Engineer: The target is protein phosphatase 1 regulatory subunit 3B-like, from Rhopilema esculentum.

Target sequence: MGKSNSKEKVQVPANKLVPCFDLKVEQEKTNIGFISLENICINGRNVTGIISVENFDQNEENWEVKVRFTLNSWNSYNDEACECVEEEPDSKMDDRKRFKFVINVPVGMTLECAICCGNAMNGTEFWDNNNEKNYKFTDMVSSVS

Starting minibinder: MKTLAEKIKEILGEELYNVNSILLKDIDYDDVVYLEIFEGENFVRVTAELKDGSFIIRFLRRR

Computed backbone of the complex, before any changes:
Amino acid sequence: MGKSNSKEKVQVPANKLVPCFDLKVEQEKTNIGFISLENICINGRNVTGIISVENFDQNEENWEVKVRFTLNSWNSYNDEACECVEEEPDSKMDDRKRFKFVINVPVGMTLECAICCGNAMNGTEFWDNNNEKNYKFTDMVSSVS
Amino acid sequence: MKTLAEKIKEILGEELYNVNSILLKDIDYDDVVYLEIFEGENFVRVTAELKDGSFIIRFLRRR
């Protein structure tokens, strides 16, 4: 069925929890680094992140991937362990491992987070904190009825 | 049905980007109501809003 009004360019306004990153950070993502937040899905008040981590040693059981987040501008924070997720090998460009977190952001609160991969044996940590700006999410302040 | 991954490949060229991740290939493009593609120097950021109001932000490497 031909859809003369079925436009691929989308012109509808968004009325949601939205990311609040610095949009010019493309240069800082050039070097993906040991750990990188590569996918973010926002569904209502749930923020899902997919983290990729360099696969330097497939048998290291001492590495832990976590998200450190705050709902109150770093007056306090929480650490949550991320779950390893499986991807089909045919769909990957790289040899990196993937991990997932889900954070619910209560109404009236914001989210700011960074991600970490640490080794409990030697204390080594790798961070992606969006070049010290962190990943931020807030309510859309403007609404038009 | 065209997937969001297939649509992105049409726009950017498949050999430049690997967009066949589980998340992107499982999304029906008919469910996408907003799509933005930002090309940085060494990455591409895809932002999509779906009919159910969810947002997806994906960073893709060029090489």

Analyst: Every structure and binding outcome here is computed rather than measured.

Engineer: I can only afford mutants that improve binding. Does I57E with R61I qualify?

Analyst: It doesn't; predicted binding falls sharply. In the binder's third strand, I57 rests against target P19 and shares a backbone hydrogen bond with I40, while R61 forms a salt bridge with target D94. The mutant has no reliable placement. Adding charge at a hydrophobic contact or removing the bridge could be responsible.

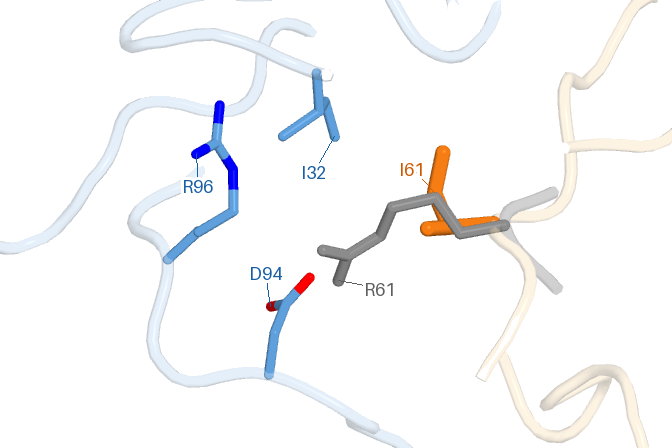
R61I overlaid on the earlier pose near target I32, D94 and R96, with the old side chain gray, the new one orange and target residues blue. In every panel, a dashed line is a polar contact in that particular model; the text counts only contacts that most of the models share.

Engineer: Is binding preserved with G53M?

Analyst: No, it's predicted to weaken. This third-strand glycine only grazes target K16. Methionine reaches target C41 and N43, but the binder moves and its F55 loses target K16 and V18. The added bulk may displace the strand.

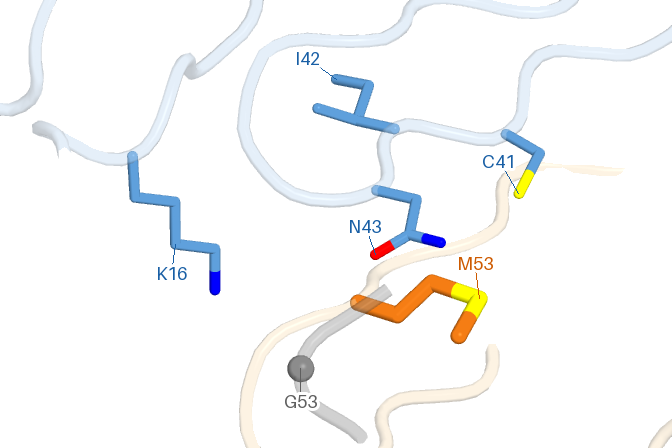
G53M beside target K16, C41, I42 and N43.

Engineer: Would K25L make binding worse or better?

Analyst: Neither, in the prediction. Binder K25, in the second helix, forms a salt bridge with target E88, while leucine finds no steady partner. That bridge seems dispensable.

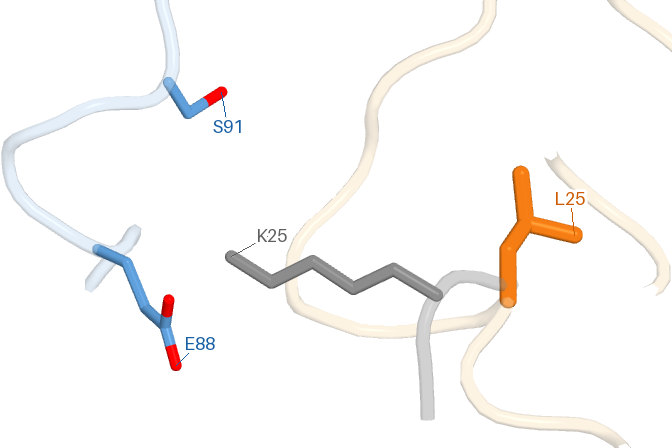
K25L near target E88 and S91.

Engineer: Does I57S with R58H earn a place in my budget?

Analyst: No, modelled binding goes down. Serine keeps the backbone bond to target I40 but loses P19. Next along the strand, histidine hydrogen-bonds to target N39 but gives up arginine's salt bridge with E38. Either loss could contribute.

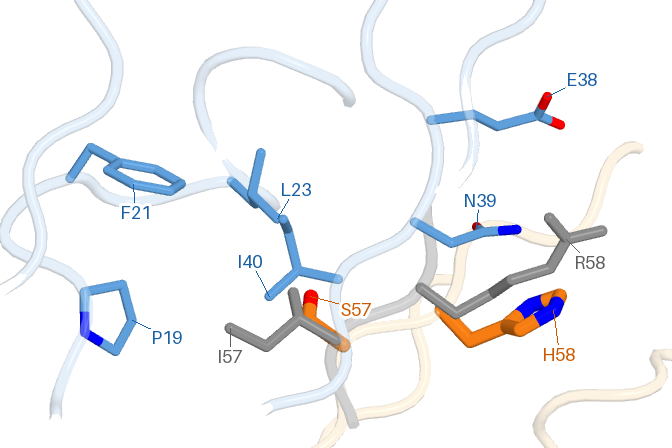
I57S and R58H among target P19, F21, E38, N39 and I40.

Engineer: Does binding survive Y17S with G53P?

Analyst: No, it's predicted to be far weaker, with no trustworthy pose. Binder Y17, in a loop, only brushes target M93. Proline restricts the backbone and lacks an amide hydrogen, so it may disrupt the strand at 53, though the changes aren't separated.

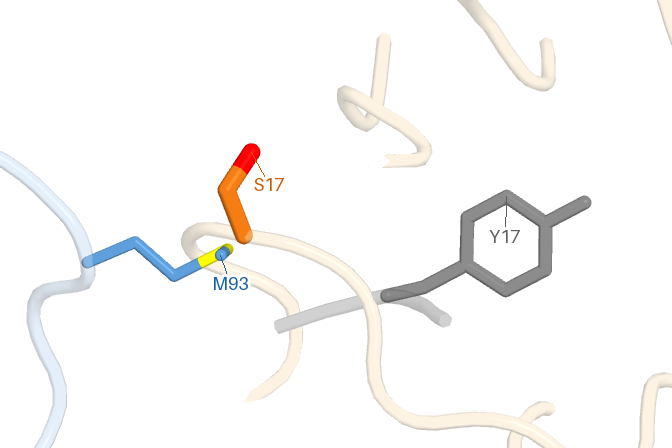
Y17S overlaid on the earlier pose near target M93.

Engineer: Would L23D with R45Y hurt or help?

Analyst: Neither, as modelled. In the binder's second helix, aspartate replaces leucine's packing against target N39 with a hydrogen bond. In its second strand, tyrosine keeps arginine's contact with target L23 and adds Q27. Binder R58 loses its salt bridge, so gains and losses may cancel.

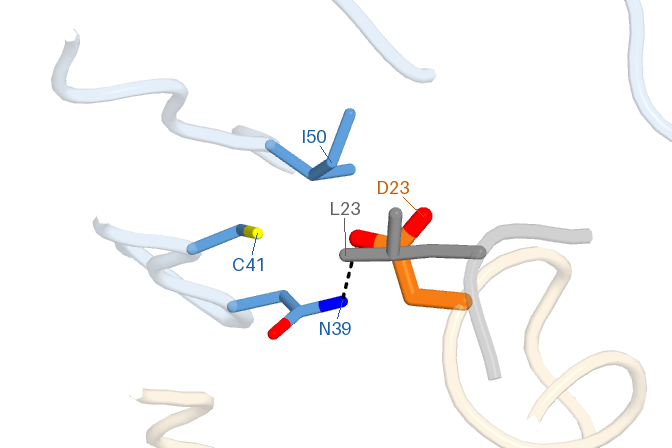
L23D near target N39, C41 and I50.

Engineer: Is E49N with F59R worth paying for?

Analyst: It isn't; expected binding drops steeply, and no dependable pose emerges. The binder's second-strand E49 pairs with target K16, a salt bridge asparagine can't make. Its third-strand F59 lies against target E38 and bonds to its backbone, and arginine replaces that ring with a flexible, charged chain. Either change could be the cause.

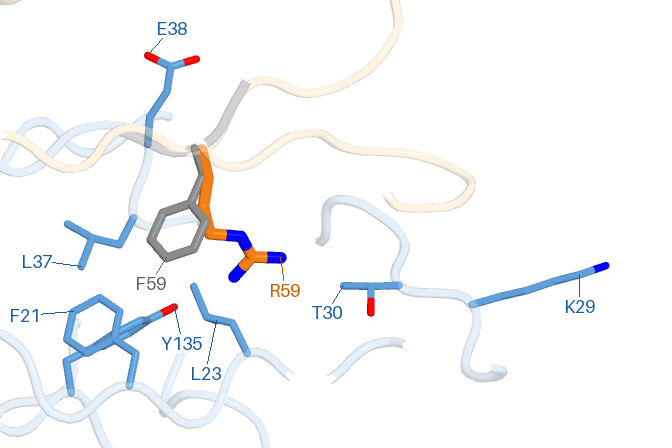
F59R among target F21, L23, L37, E38 and Y135.

Engineer: Is binding preserved with F59V alone?

Analyst: No, it's greatly reduced in the prediction, again without a credible placement. Valine is hydrophobic and could still make the backbone bond to target E38, so phenylalanine's large ring is probably what matters.

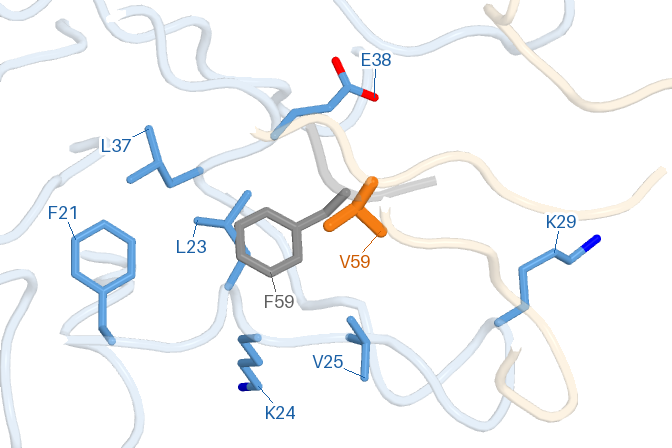
F59V among target F21, L23, L37 and E38.

Engineer: Would F55I make binding worse or better?

Analyst: Better, by prediction, so F55I joins the baseline. This third-strand phenylalanine touches target K16, V18 and I42. Isoleucine keeps just I42, including the backbone bond, while binder S54 gains a hydrogen bond to target N43. A compact, beta-branched side chain may seat the strand better.

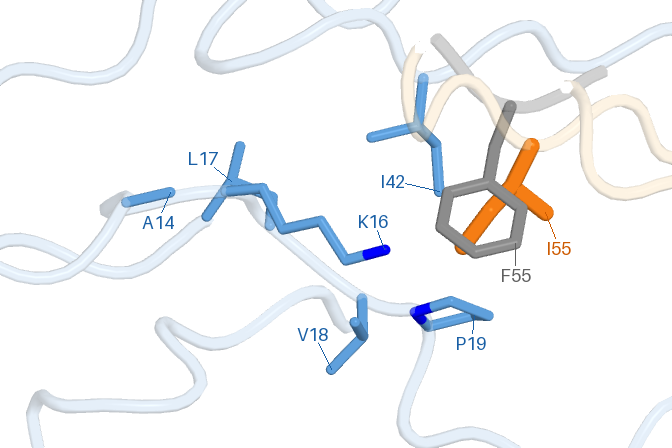
F55I near target K16, V18, P19 and I42.

Engineer: Does F38L with E49F qualify as an improvement on that baseline?

Analyst: It doesn't; predicted binding is flat. Leucine, in the binder's first strand, loses phenylalanine's contact with target V25. Position 49 trades its bridge with target K16 for contact with F21 as the binder moves, so new hydrophobic packing may compensate.

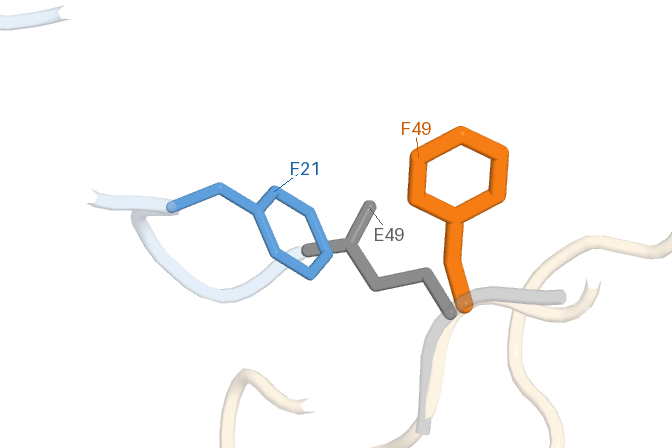
E49F beside target F21, with the old binder overlaid on the new pose.

Engineer: Does binding hold up under L16Q with I57L?

Analyst: No, the modelled binding is weaker. Binder loop position 16 has no lasting target contact either way. Leucine at 57 keeps the backbone bond to target I40 but loses P19, as serine does. Isoleucine's shape may matter, although the loop change could contribute.

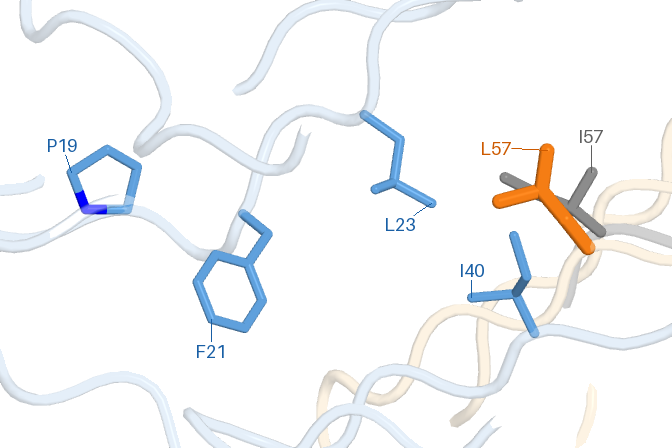
I57L near target P19, F21, L23 and I40.

Engineer: Would R58Y weaken or strengthen binding?

Analyst: Neither, in the prediction. Tyrosine still lies against target E38 and N39 but can't form the salt bridge, suggesting that positive charge is optional here.

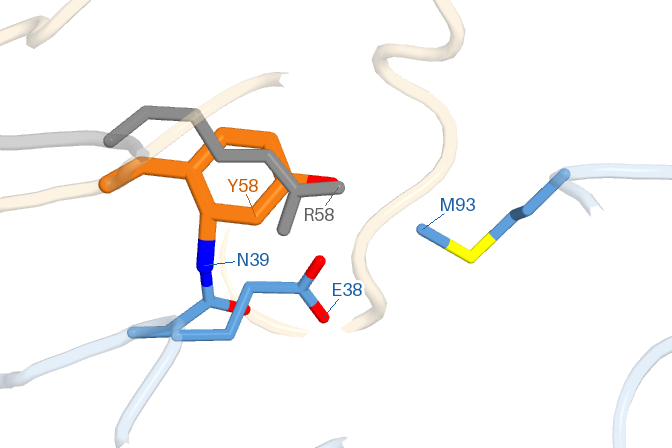
R58Y near target E38, N39 and M93.

Engineer: Should my budget cover R58K?

Analyst: No, computed binding stays level. Lysine retains the bridge to target E38 and adds a hydrogen bond to N39, while binder S54 loses its bond to target N43. That may be an even trade.

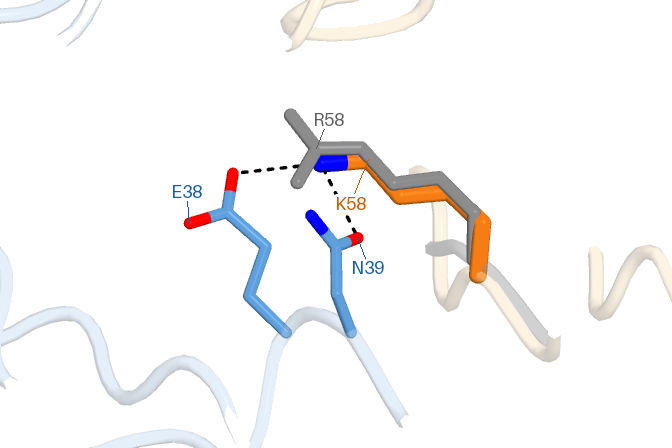
R58K beside target E38 and N39.

Engineer: Is binding preserved with N20D and I55A?

Analyst: No, it's predicted to decline. Binder loop position 20 goes from no stable contact to skimming target D90. Alanine at 55 keeps the backbone bond to target I42 but loses the side-chain packing, which is the likelier cause.

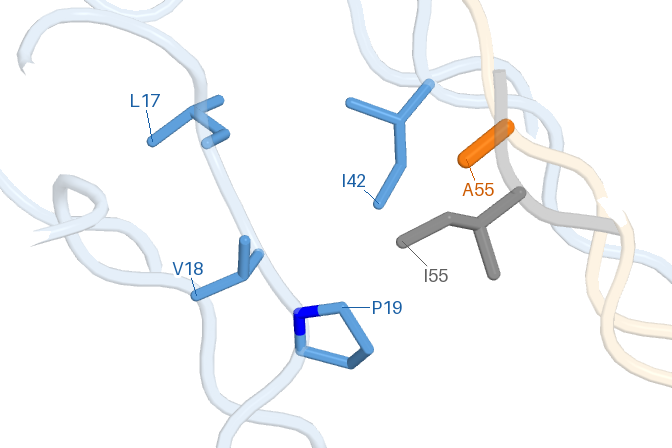
I55A near target L17, V18, P19 and I42.

Engineer: Would L16P with I22A be worse or better?

Analyst: Neither, as modelled. Binder position 16 remains without a steady partner, and alanine in the second helix drops isoleucine's contact with target V85. That contact appears to contribute little.

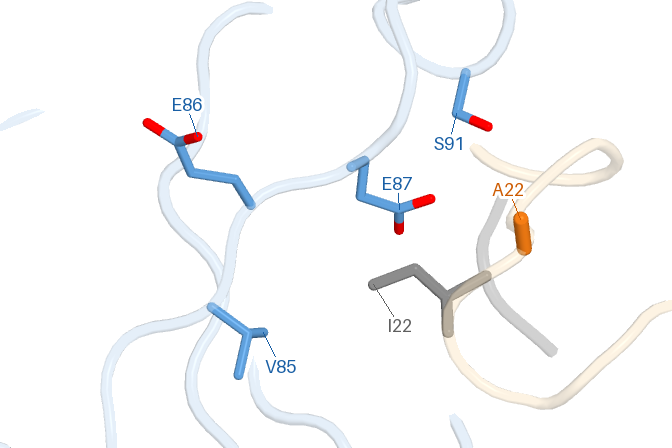
I22A near target V85, E86, E87 and S91.

Engineer: Does F38Y make the cut?

Analyst: It doesn't; expected binding is about the same. Binder F38 touches target V25, whereas tyrosine holds no consistent contact. As with leucine there, losing V25 seems tolerable.

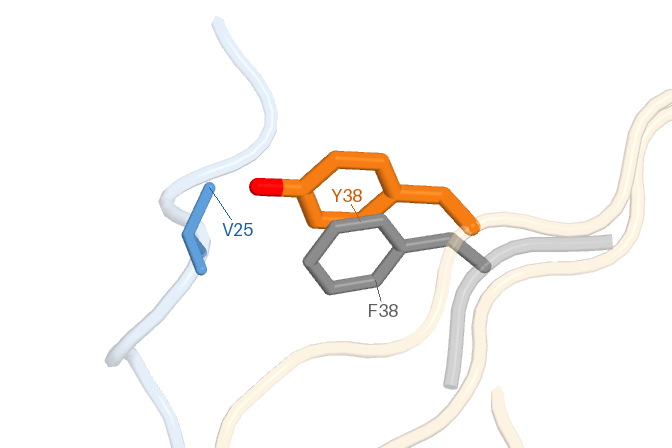
F38Y near target V25.

Engineer: Is binding preserved with S54T and R58Q?

Analyst: Preserved and improved, by prediction, so both join the baseline. Threonine gives up serine's hydrogen bond to target N43 and only grazes that stretch. Glutamine exchanges the salt bridge for hydrogen bonds to target N39 and the E38 backbone. Binder I57 and F59 gain packing against target I40 and L37, respectively. The strand may fit more snugly, but neither change can take the credit alone.

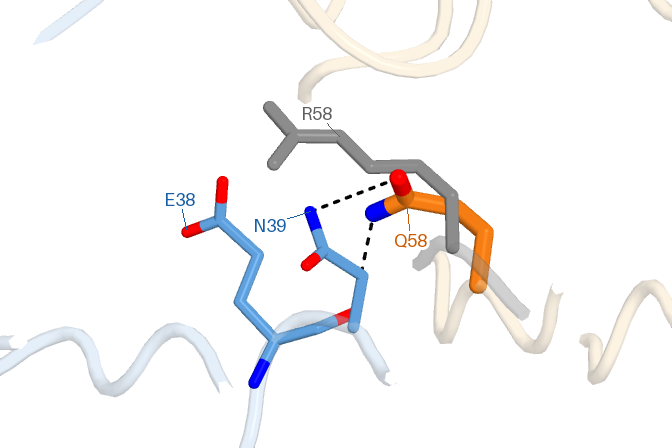
R58Q beside target E38 and N39.

Engineer: Would N20D alone make that baseline worse or better?

Analyst: Neither, in the prediction. Both asparagine and aspartate lack a steady target contact in this loop. That points to I55A as the cause of the earlier pair's decline, although the baseline differs.

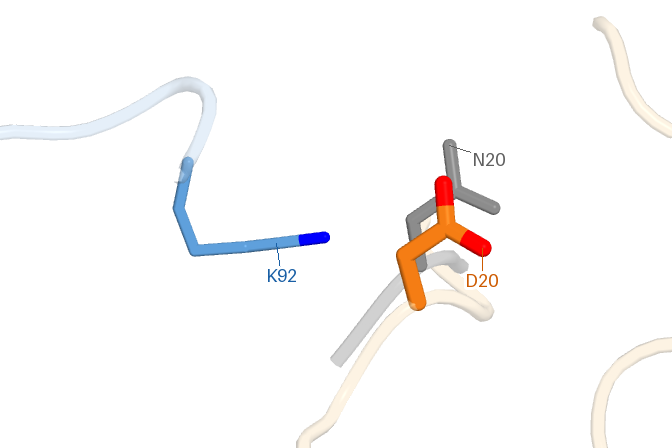
N20D near target K92.

Engineer: Which design comes out best, and what does this target want?

Analyst: The best carries S54T, F55I and R58Q. It is predicted to bind far better than the start, with a confidently modelled interface.

Its sequence: MKTLAEKIKEILGEELYNVNSILLKDIDYDDVVYLEIFEGENFVRVTAELKDGTIIIQFLRRR

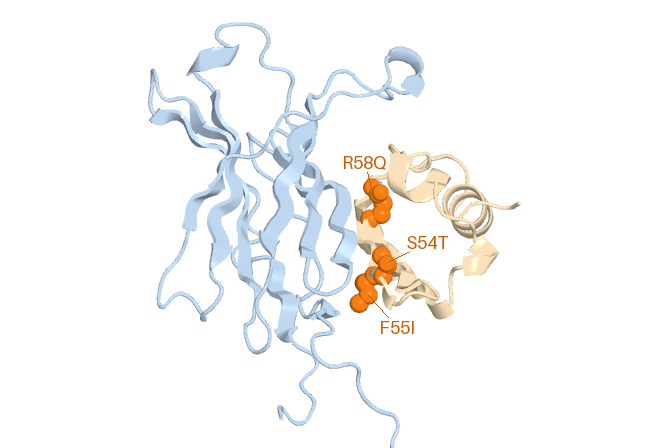
The whole final complex, with the target pale blue, the binder pale orange and side chains that differ from the start as orange spheres.

Analyst: The predictions favor a binder strand running alongside the target's, with binder positions 55, 57 and 59 making backbone hydrogen bonds to target I42, I40 and E38. Each favors a particular hydrophobic shape. Isoleucine at 55 covers target V18 and I42 in the final model. Isoleucine at 57 meets target P19, F21 and I40, and every replacement fares worse, though always alongside another change. Phenylalanine at 59 fills the space by target F21, L37, E38 and Y135.

Binder position 58 tolerates several side chains, with the best result from a hydrogen-bonding glutamine paired with threonine at 54. The salt bridges from binder positions 25 and 58 look optional, and changes at 20 and 38 make little difference by themselves. The predictions argue against bulk or proline at 53, trimming 55 to alanine, and small or charged replacements at 57 and 59.